Q: The target is an EthD domain-containing protein from Pseudomonadota.

Target sequence: MFKMIGLLKRKPGLTHQEFKQYYESHHRVIGEKYLTGRAVKYVRRYLTGFPDIITGKTPEQPYDVVLEIWYPDKATFEKTSVELAAPEVAAEIAADEDKLFDRDKNAFFYLDEHESELTR

Starting minibinder: SERDDRRAAQLVEQIVSGEKDLDENRPELLAALQAASIEALLAISRRLAGGGPVAKEISQMVYNVLKEKEQ

The two are predicted to dock like this:
């Protein structure tokens, strides 16, 4: 399994609710169009920070969503990435990203995952 | 190589910024893109996405090279 994570920052001027609404109603649909039949998992994990106990205010978050995409293997990830590099596809994705993200703050990683057994 | 990858990325940035003319540098750009890794070409493609006419033309060149390397 090849697991990718995106740490994504909402576009300045969007509320958390507006960001989530657009992502789930528009950008998700674009993602599903290109990931269906290729990725095995496509998850958006919206982050809610804990309020500062002294001020009662939540600090500005460096990221608003954790994107998770899993592929069967690295070869499938690379093949999918090449297909998404097609100019028409890349332009569609980039245009929608410009409505949703502060793209310069987005960061992407692949994972080396280690899981503990917590059952007796 | 990392050197080839950096050369391709730097040349793309110089052309997109207007420091170098695309038509005058097209053969050198194509050679640099062909020498770059798939990973570097994908990174360049993502940087160019949503750009103006020059970036769009370079994106097409990058995609053509990616398809050649895939097969």
């Amino acid at each position: 399994m090849f697991k990718m994570i995106g740490l994504l920052k909402r576009k300045p001027g969007l509320t958390h609710q507006e960001f989530k609404q657009y992502y789930e109603s528009h950008h998700r649909v674009i993602g599903e169009k290109y990931l269906t039949g290729r990725a095995v998992k496509y998850v958006r994990r919206y982050l809610t920070g804990f309020p500062d106990i002294i001020t009662g205010k939540t600090p500005e978050q460096p990221y608003d969503v954790v994107l998770e995409i899993w592929y069967p293997d690295k070869a499938t990830f690379e093949k999918t990435s090449v297909e998404l590099a097609a100019p028409e596809v890349a332009a569609e994705i980039a245009a929608d990203e410009d409505k949703l993200f502060d793209r310069d703050k987005n960061a992407f990683f692949y994972l080396d995952e280690h899981e503990s057994e917590l059952t007796r | 190589s990392e050197r080839d990858d950096r050369r391709a990325a730097q040349l793309v940035e110089q052309i997109v910024s207007g420091e170098k003319d695309l038509d005058e540098n097209r053969p050198e750009l194509l050679a640099a893109l062909q020498a770059a890794s798939i990973e570097a070409l994908l990174a360049i493609s993502r940087r160019l996405a949503g750009g103006g006419p020059v970036a769009k033309e370079i994106s097409q060149m990058v995609y053509n090279v990616l398809k050649e390397k895939e097969q």

None of these binders has been made or tested; all structures and outcomes are predictions.

What does G50L, in a binder loop, do in the first round?

A: It is computed to be neutral. Gly50 only grazes the target's Ala94, whereas leucine lies against Ala94, Ala95 and Asp98. Binder Ala49 also meets target Ala90, but binder Glu39 loses its salt bridge to target Lys74. The starting design remains the reference, the best so far, on which each round builds.

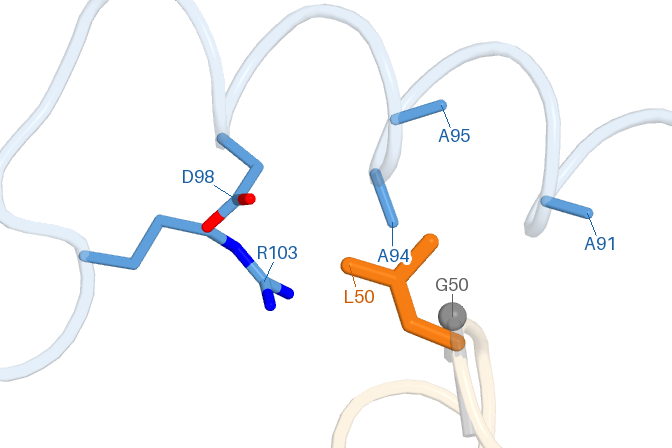
G50L near target Ala94, Ala95 and Asp98, with the old side chain gray, the new one orange and target residues blue. In every panel, a dashed line is a polar contact in that particular model; the text goes by what most predictions agree on, which may be fewer bonds.

Q: What about R46Y, in the binder's third helix?

A: It outperforms the reference in silico and is carried forward. Arg46 has no lasting partner. Tyrosine rests against the target's Arg103 and Phe108 and hydrogen-bonds to Asn106, while its backbone bonds to Arg103. A ring with a polar tip seems to suit this partly aromatic, partly polar patch. Binder Ala49 gains contact with target Ala90, and binder Leu42 leaves target Val82.

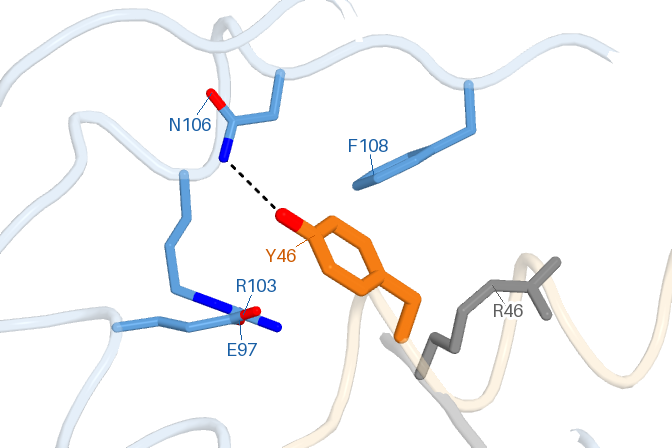
R46Y beside target Arg103, Asn106 and Phe108.

Q: And Y46F+R47E+K67Y, across the third and fourth helices?

A: The set is expected to hurt badly. Phe46, lacking the hydroxyl, loses the tyrosine's hydrogen bonds and only brushes target Arg103. Binder position 47 has no stable contact either way, and position 67 still just skims target Val82. The missing hydroxyl is the likeliest cause, though this round does not isolate it.

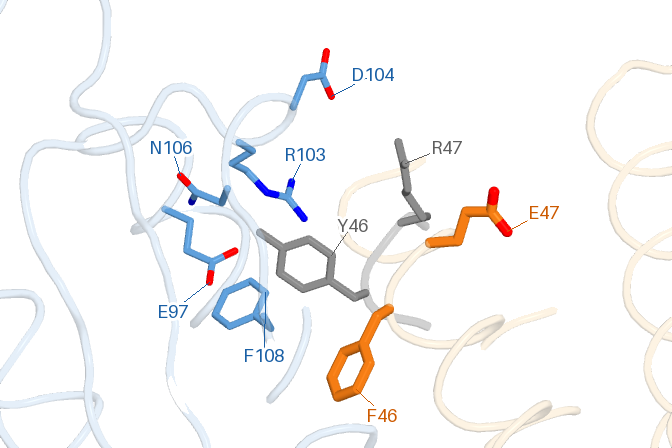
Y46F and R47E with target Arg103, Asn106 and Phe108.

Q: How does Y63N, in the fourth helix, fare?

A: It is computed to be strongly unfavorable. Tyr63 spreads over the target's Val82, Ala85, Ala86 and Pro87, while asparagine keeps only Pro87. A small polar amide probably cannot cover this hydrophobic surface as a ring does, and new contacts from binder Leu42 and Glu70 do not compensate.

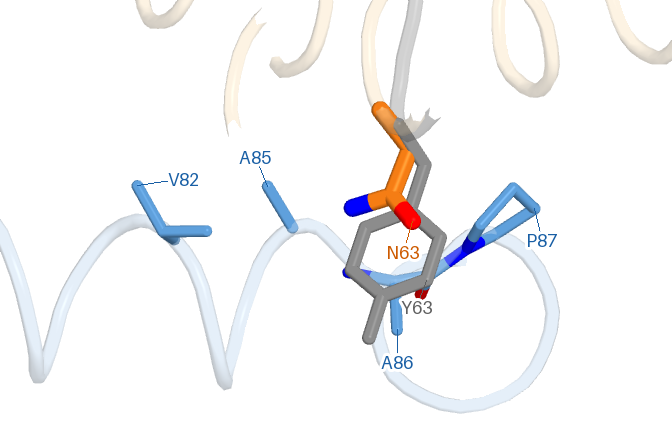
Y63N with target Val82, Ala85, Ala86 and Pro87.

Q: What comes of L42T+S45V+Y63Q, in the third and fourth helices?

A: It underperforms severely in silico. In the reference, Leu42 touches target Ser81, Ser45 sits at the edge of target Ala85, and Tyr63 covers its hydrophobic patch. The variant cannot be placed reliably on the target, so its contacts are unknown. Losing the ring at 63 may matter again, and β-branched threonine and valine tend to suit helices poorly, but the effects cannot be separated.

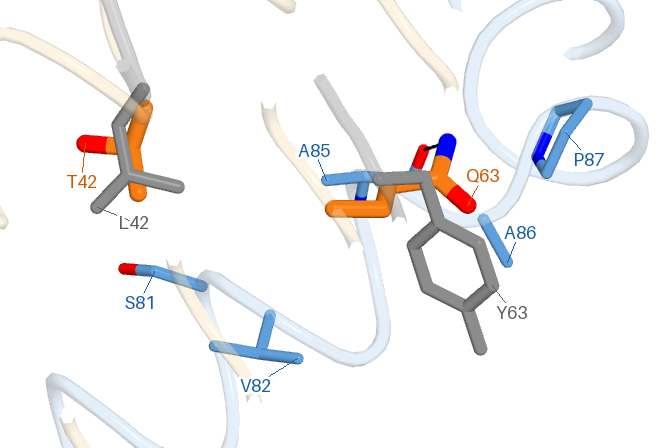
Y63Q and L42T with target Ser81, Val82, Ala85, Ala86 and Pro87.

Q: What happens with Y46W?

A: A large unfavorable effect is computed. Tryptophan gives up the tyrosine's contacts with target Arg103, Asn106 and Phe108, and merely grazes Phe77 and Ser81. The binder also loses Glu39's salt bridge and Ala49's contact. The bulkier ring presumably cannot fit as tyrosine does or stand in for its hydroxyl.

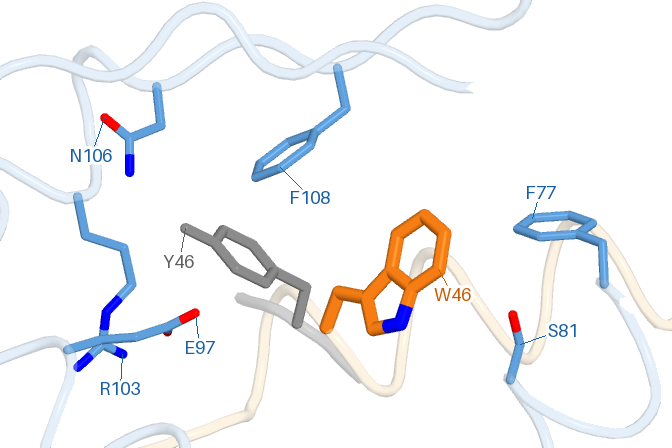
Y46W among target Phe77, Ser81, Arg103, Asn106 and Phe108.

Q: And S45M, in the third helix?

A: This mutation is expected to hurt considerably. Methionine presses against target Ala85, which serine hardly reaches, but binder Ala49 and Gln60 lose their respective contacts with target Ala90 and Pro87. The longer side chain may wedge the surfaces apart.

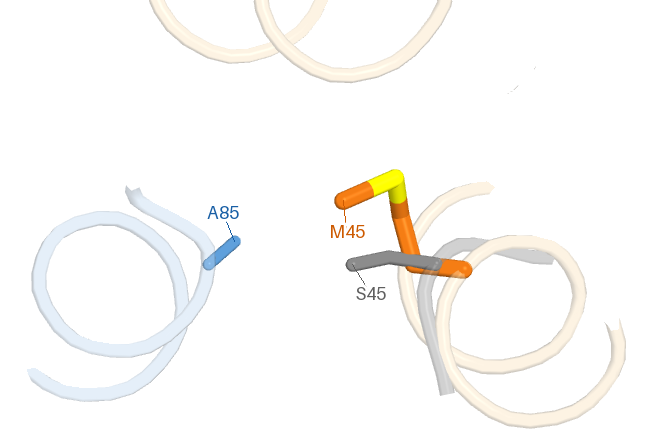
S45M next to target Ala85.

Q: What does Y46E do?

A: It underperforms by a wide margin in silico. Glutamate forms a salt bridge with target Arg103 but sits near Glu97, another negative charge, and loses the tyrosine's ring contacts and bond to Asn106. One ion pair apparently cannot make up for all that.

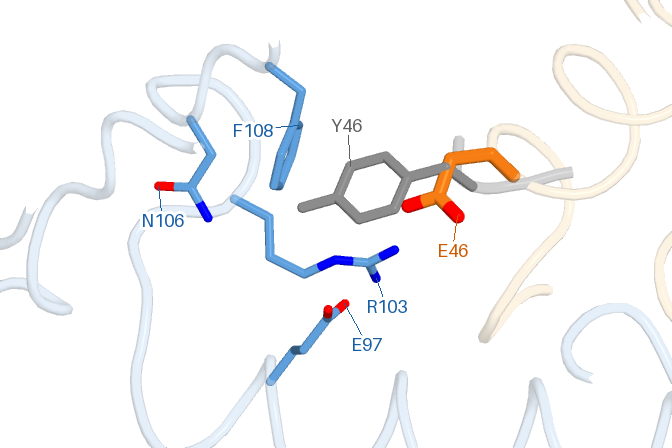
Y46E with target Glu97, Arg103, Asn106 and Phe108.

Q: How about G50A, in the loop?

A: It is expected to make little difference, and the reference stays. Glycine skims target Ala94, and alanine skims Ala94 and Asp98. A methyl group seems too short to add much.

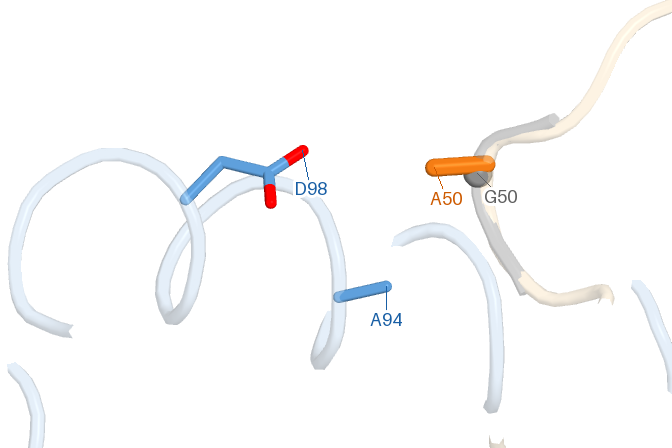
G50A near target Ala94 and Asp98.

Q: What is the effect of E70L, in the fourth helix?

A: It is computed to be favorable, so the reference now carries R46Y+E70L. Glu70 already touches target Val82; leucine keeps that contact and adds Glu78, while binder Leu42 reaches target Phe77. A nonpolar side chain probably suits the valine better, and it removes a negative charge near an acidic target residue.

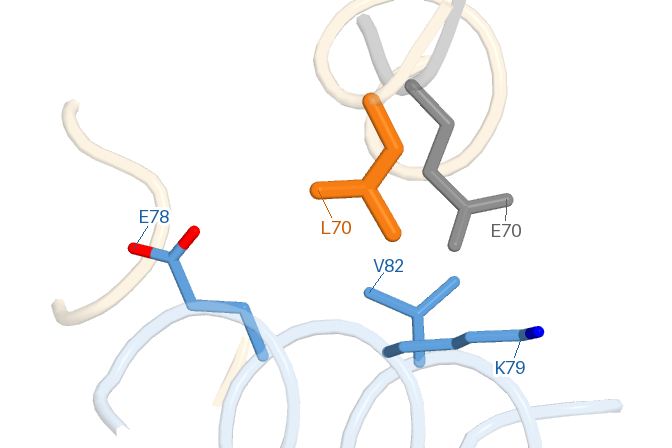
E70L with target Glu78, Lys79 and Val82.

Q: How does Y46R+G50L+Y63H compare?

A: It underperforms the reference in silico. Arg46 trades the tyrosine's network for a glancing contact with target Arg103. Leu50 again covers target Ala94, Ala95 and Asp98. His63 keeps Tyr63's contacts and adds a hydrogen bond to the backbone of target Val82. Binder Ile38 and Leu70 both lose target Glu78. Given the other results at 46, removing that tyrosine is the probable cost.

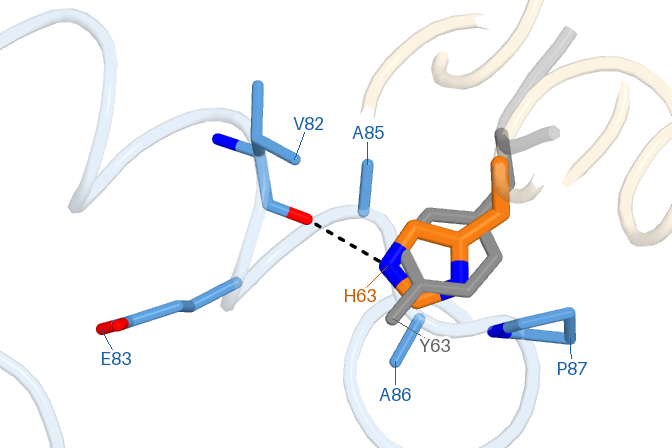
Y63H with target Val82, Ala85, Ala86 and Pro87.

Q: And I38F+G50L+Y63H, with position 38 in the third helix?

A: This combination is expected to help and becomes the reference. Ile38 touches only target Glu78, whereas the broader phenylalanine also spans Ser81 and Val82. Leu50 and His63 make the same contacts as in the previous round. Binder Tyr46 adds a hydrogen bond to the backbone of target Arg103. Binder Glu39 leaves both its salt bridge with target Lys74 and the like charge of Glu78, and instead leans on and hydrogen-bonds to Tyr110. No single mutation can take the credit, and G50L alone was neutral in an earlier design.

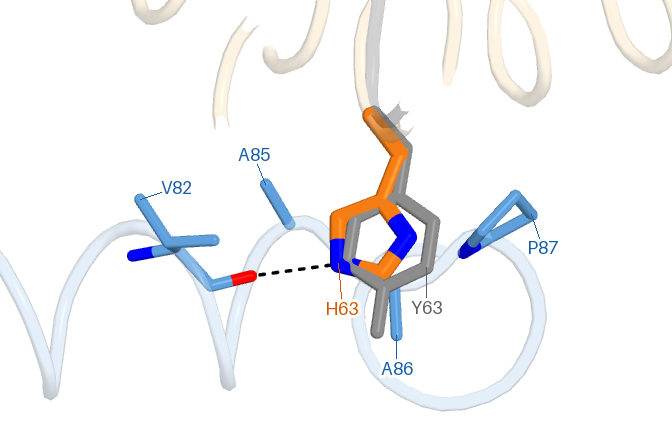
Y63H alongside target Val82, Ala85, Ala86 and Pro87.

Q: What about S59H, in the fourth helix?

A: The computed effect is neutral, so it is not kept. Histidine retains serine's contact with target Pro87 and adds a hydrogen bond to the backbone of Ala85. The contacts do not explain why this brings no gain.

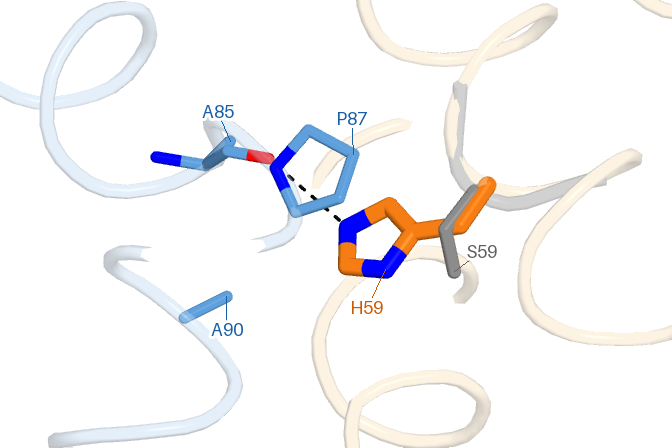
S59H near target Ala85, Pro87 and Ala90.

Q: How does L42K, in the third helix, do?

A: It is computed to be unfavorable. Leucine rests on target Ser81; lysine does too, while also hydrogen-bonding to it and reaching Phe77. The added contacts do not account for the loss, though partly burying a charge may cost more than they return.

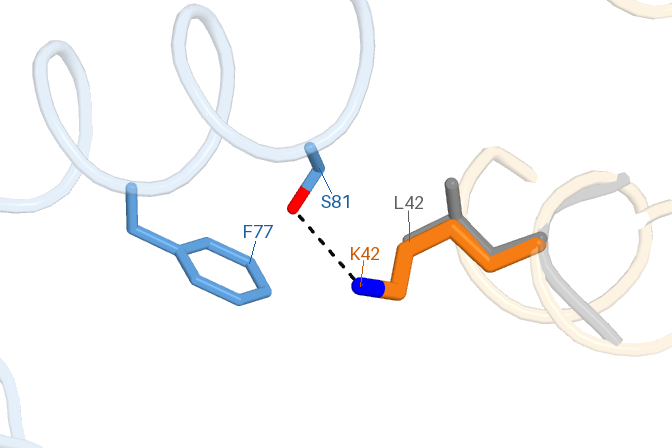
L42K with target Phe77 and Ser81.

Q: What follows from L70F?

A: It performs about level with the reference in silico and is not adopted. Leu70 now lies against target Glu78, Lys79 and Val82, while phenylalanine only brushes Val82. Binder Phe38 trades target Val82 for Phe77. The position seems to tolerate either nonpolar residue, even with less contact.

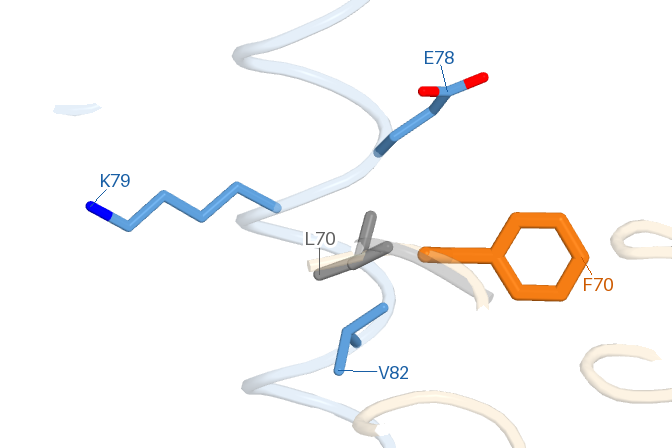
L70F with target Glu78, Lys79 and Val82.

Q: And F38H?

A: This is expected to hurt. Histidine keeps target Glu78 and hydrogen-bonds to Ser81, but loses phenylalanine's close fit against Ser81 and Val82. Nonpolar coverage appears to be worth more here than a polar bond.

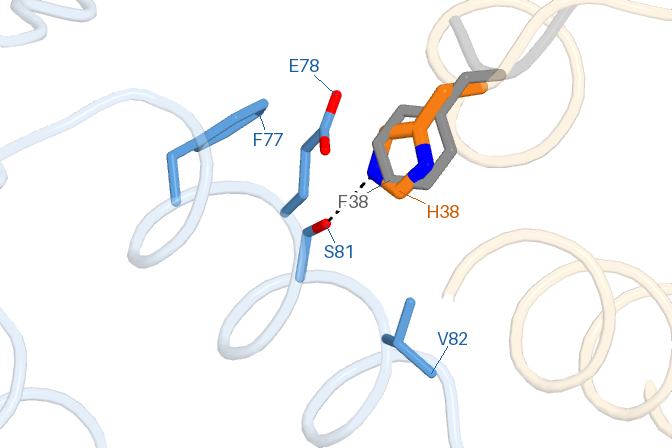
F38H among target Phe77, Glu78, Ser81 and Val82.

Q: What does S45D+L50Q+L70F give?

A: It is computed to be highly unfavorable. Ser45 grazes target Ala85 and Ala90, and aspartate only Ala85. Gln50 keeps target Ala94 and Asp98, hydrogen-bonding to the latter, but loses Ala95. Phe70 again just brushes target Val82. Binder Tyr46 swaps its bond to the backbone of target Arg103 for one to Glu97, and binder Ala49 and Ser59 lose their contacts. Since L70F alone is neutral, suspicion falls on the other mutations, perhaps chiefly the charge placed beside an alanine at 45.

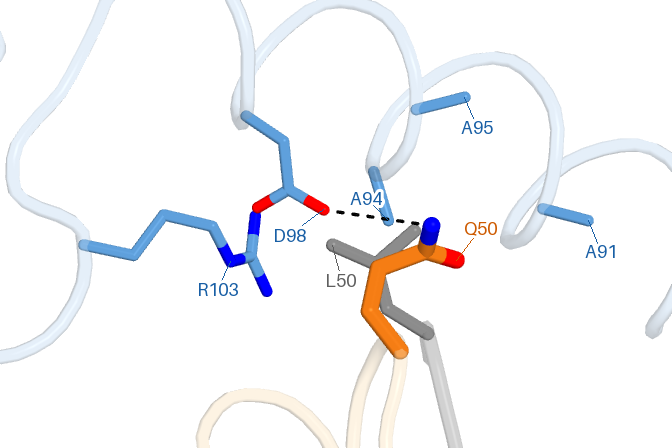
L50Q near target Ala94, Ala95 and Asp98.

Q: Which design is best overall?

A: The one carrying I38F+R46Y+G50L+Y63H+E70L. It far outperforms the starting design in silico, and its interface is predicted with confidence.

Final sequence: SERDDRRAAQLVEQIVSGEKDLDENRPELLAALQAASFEALLAISYRLALGGPVAKEISQMVHNVLKEKLQ

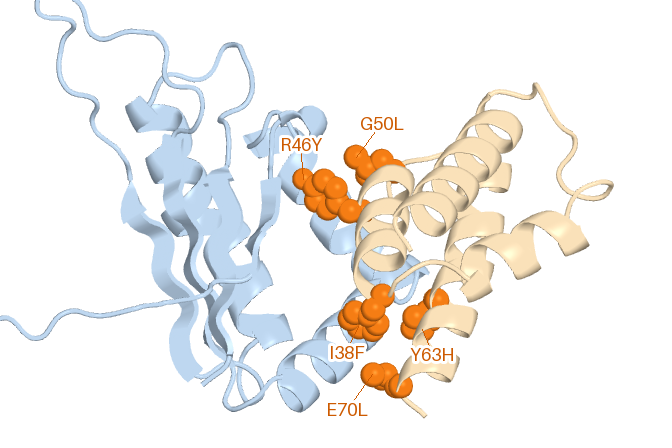
The final complex, with the target pale blue, the binder pale orange and the side chains that differ from the start as orange spheres.

Q: What does this target want from a binder?

A: The predictions favor tyrosine at binder position 46, where a ring and hydrogen bonds engage target Arg103, Asn106 and Phe108. At 63 they favor a ring, tyrosine or histidine, over the target's Val82, Ala85, Ala86 and Pro87. Around target Glu78, Ser81 and Val82 they favor nonpolar side chains: phenylalanine at binder position 38, leucine at 42 and 66, and leucine or phenylalanine at 70. Positions 50 and 59 appear more permissive, and 45 does best left as a small serine.

The predictions argue against replacing Tyr46, putting an amide at 63, adding bulk at 45, or making 38, 42 or 70 polar. An extra hydrogen bond or salt bridge is not in itself a predicted gain in binding, especially when it costs nonpolar contact.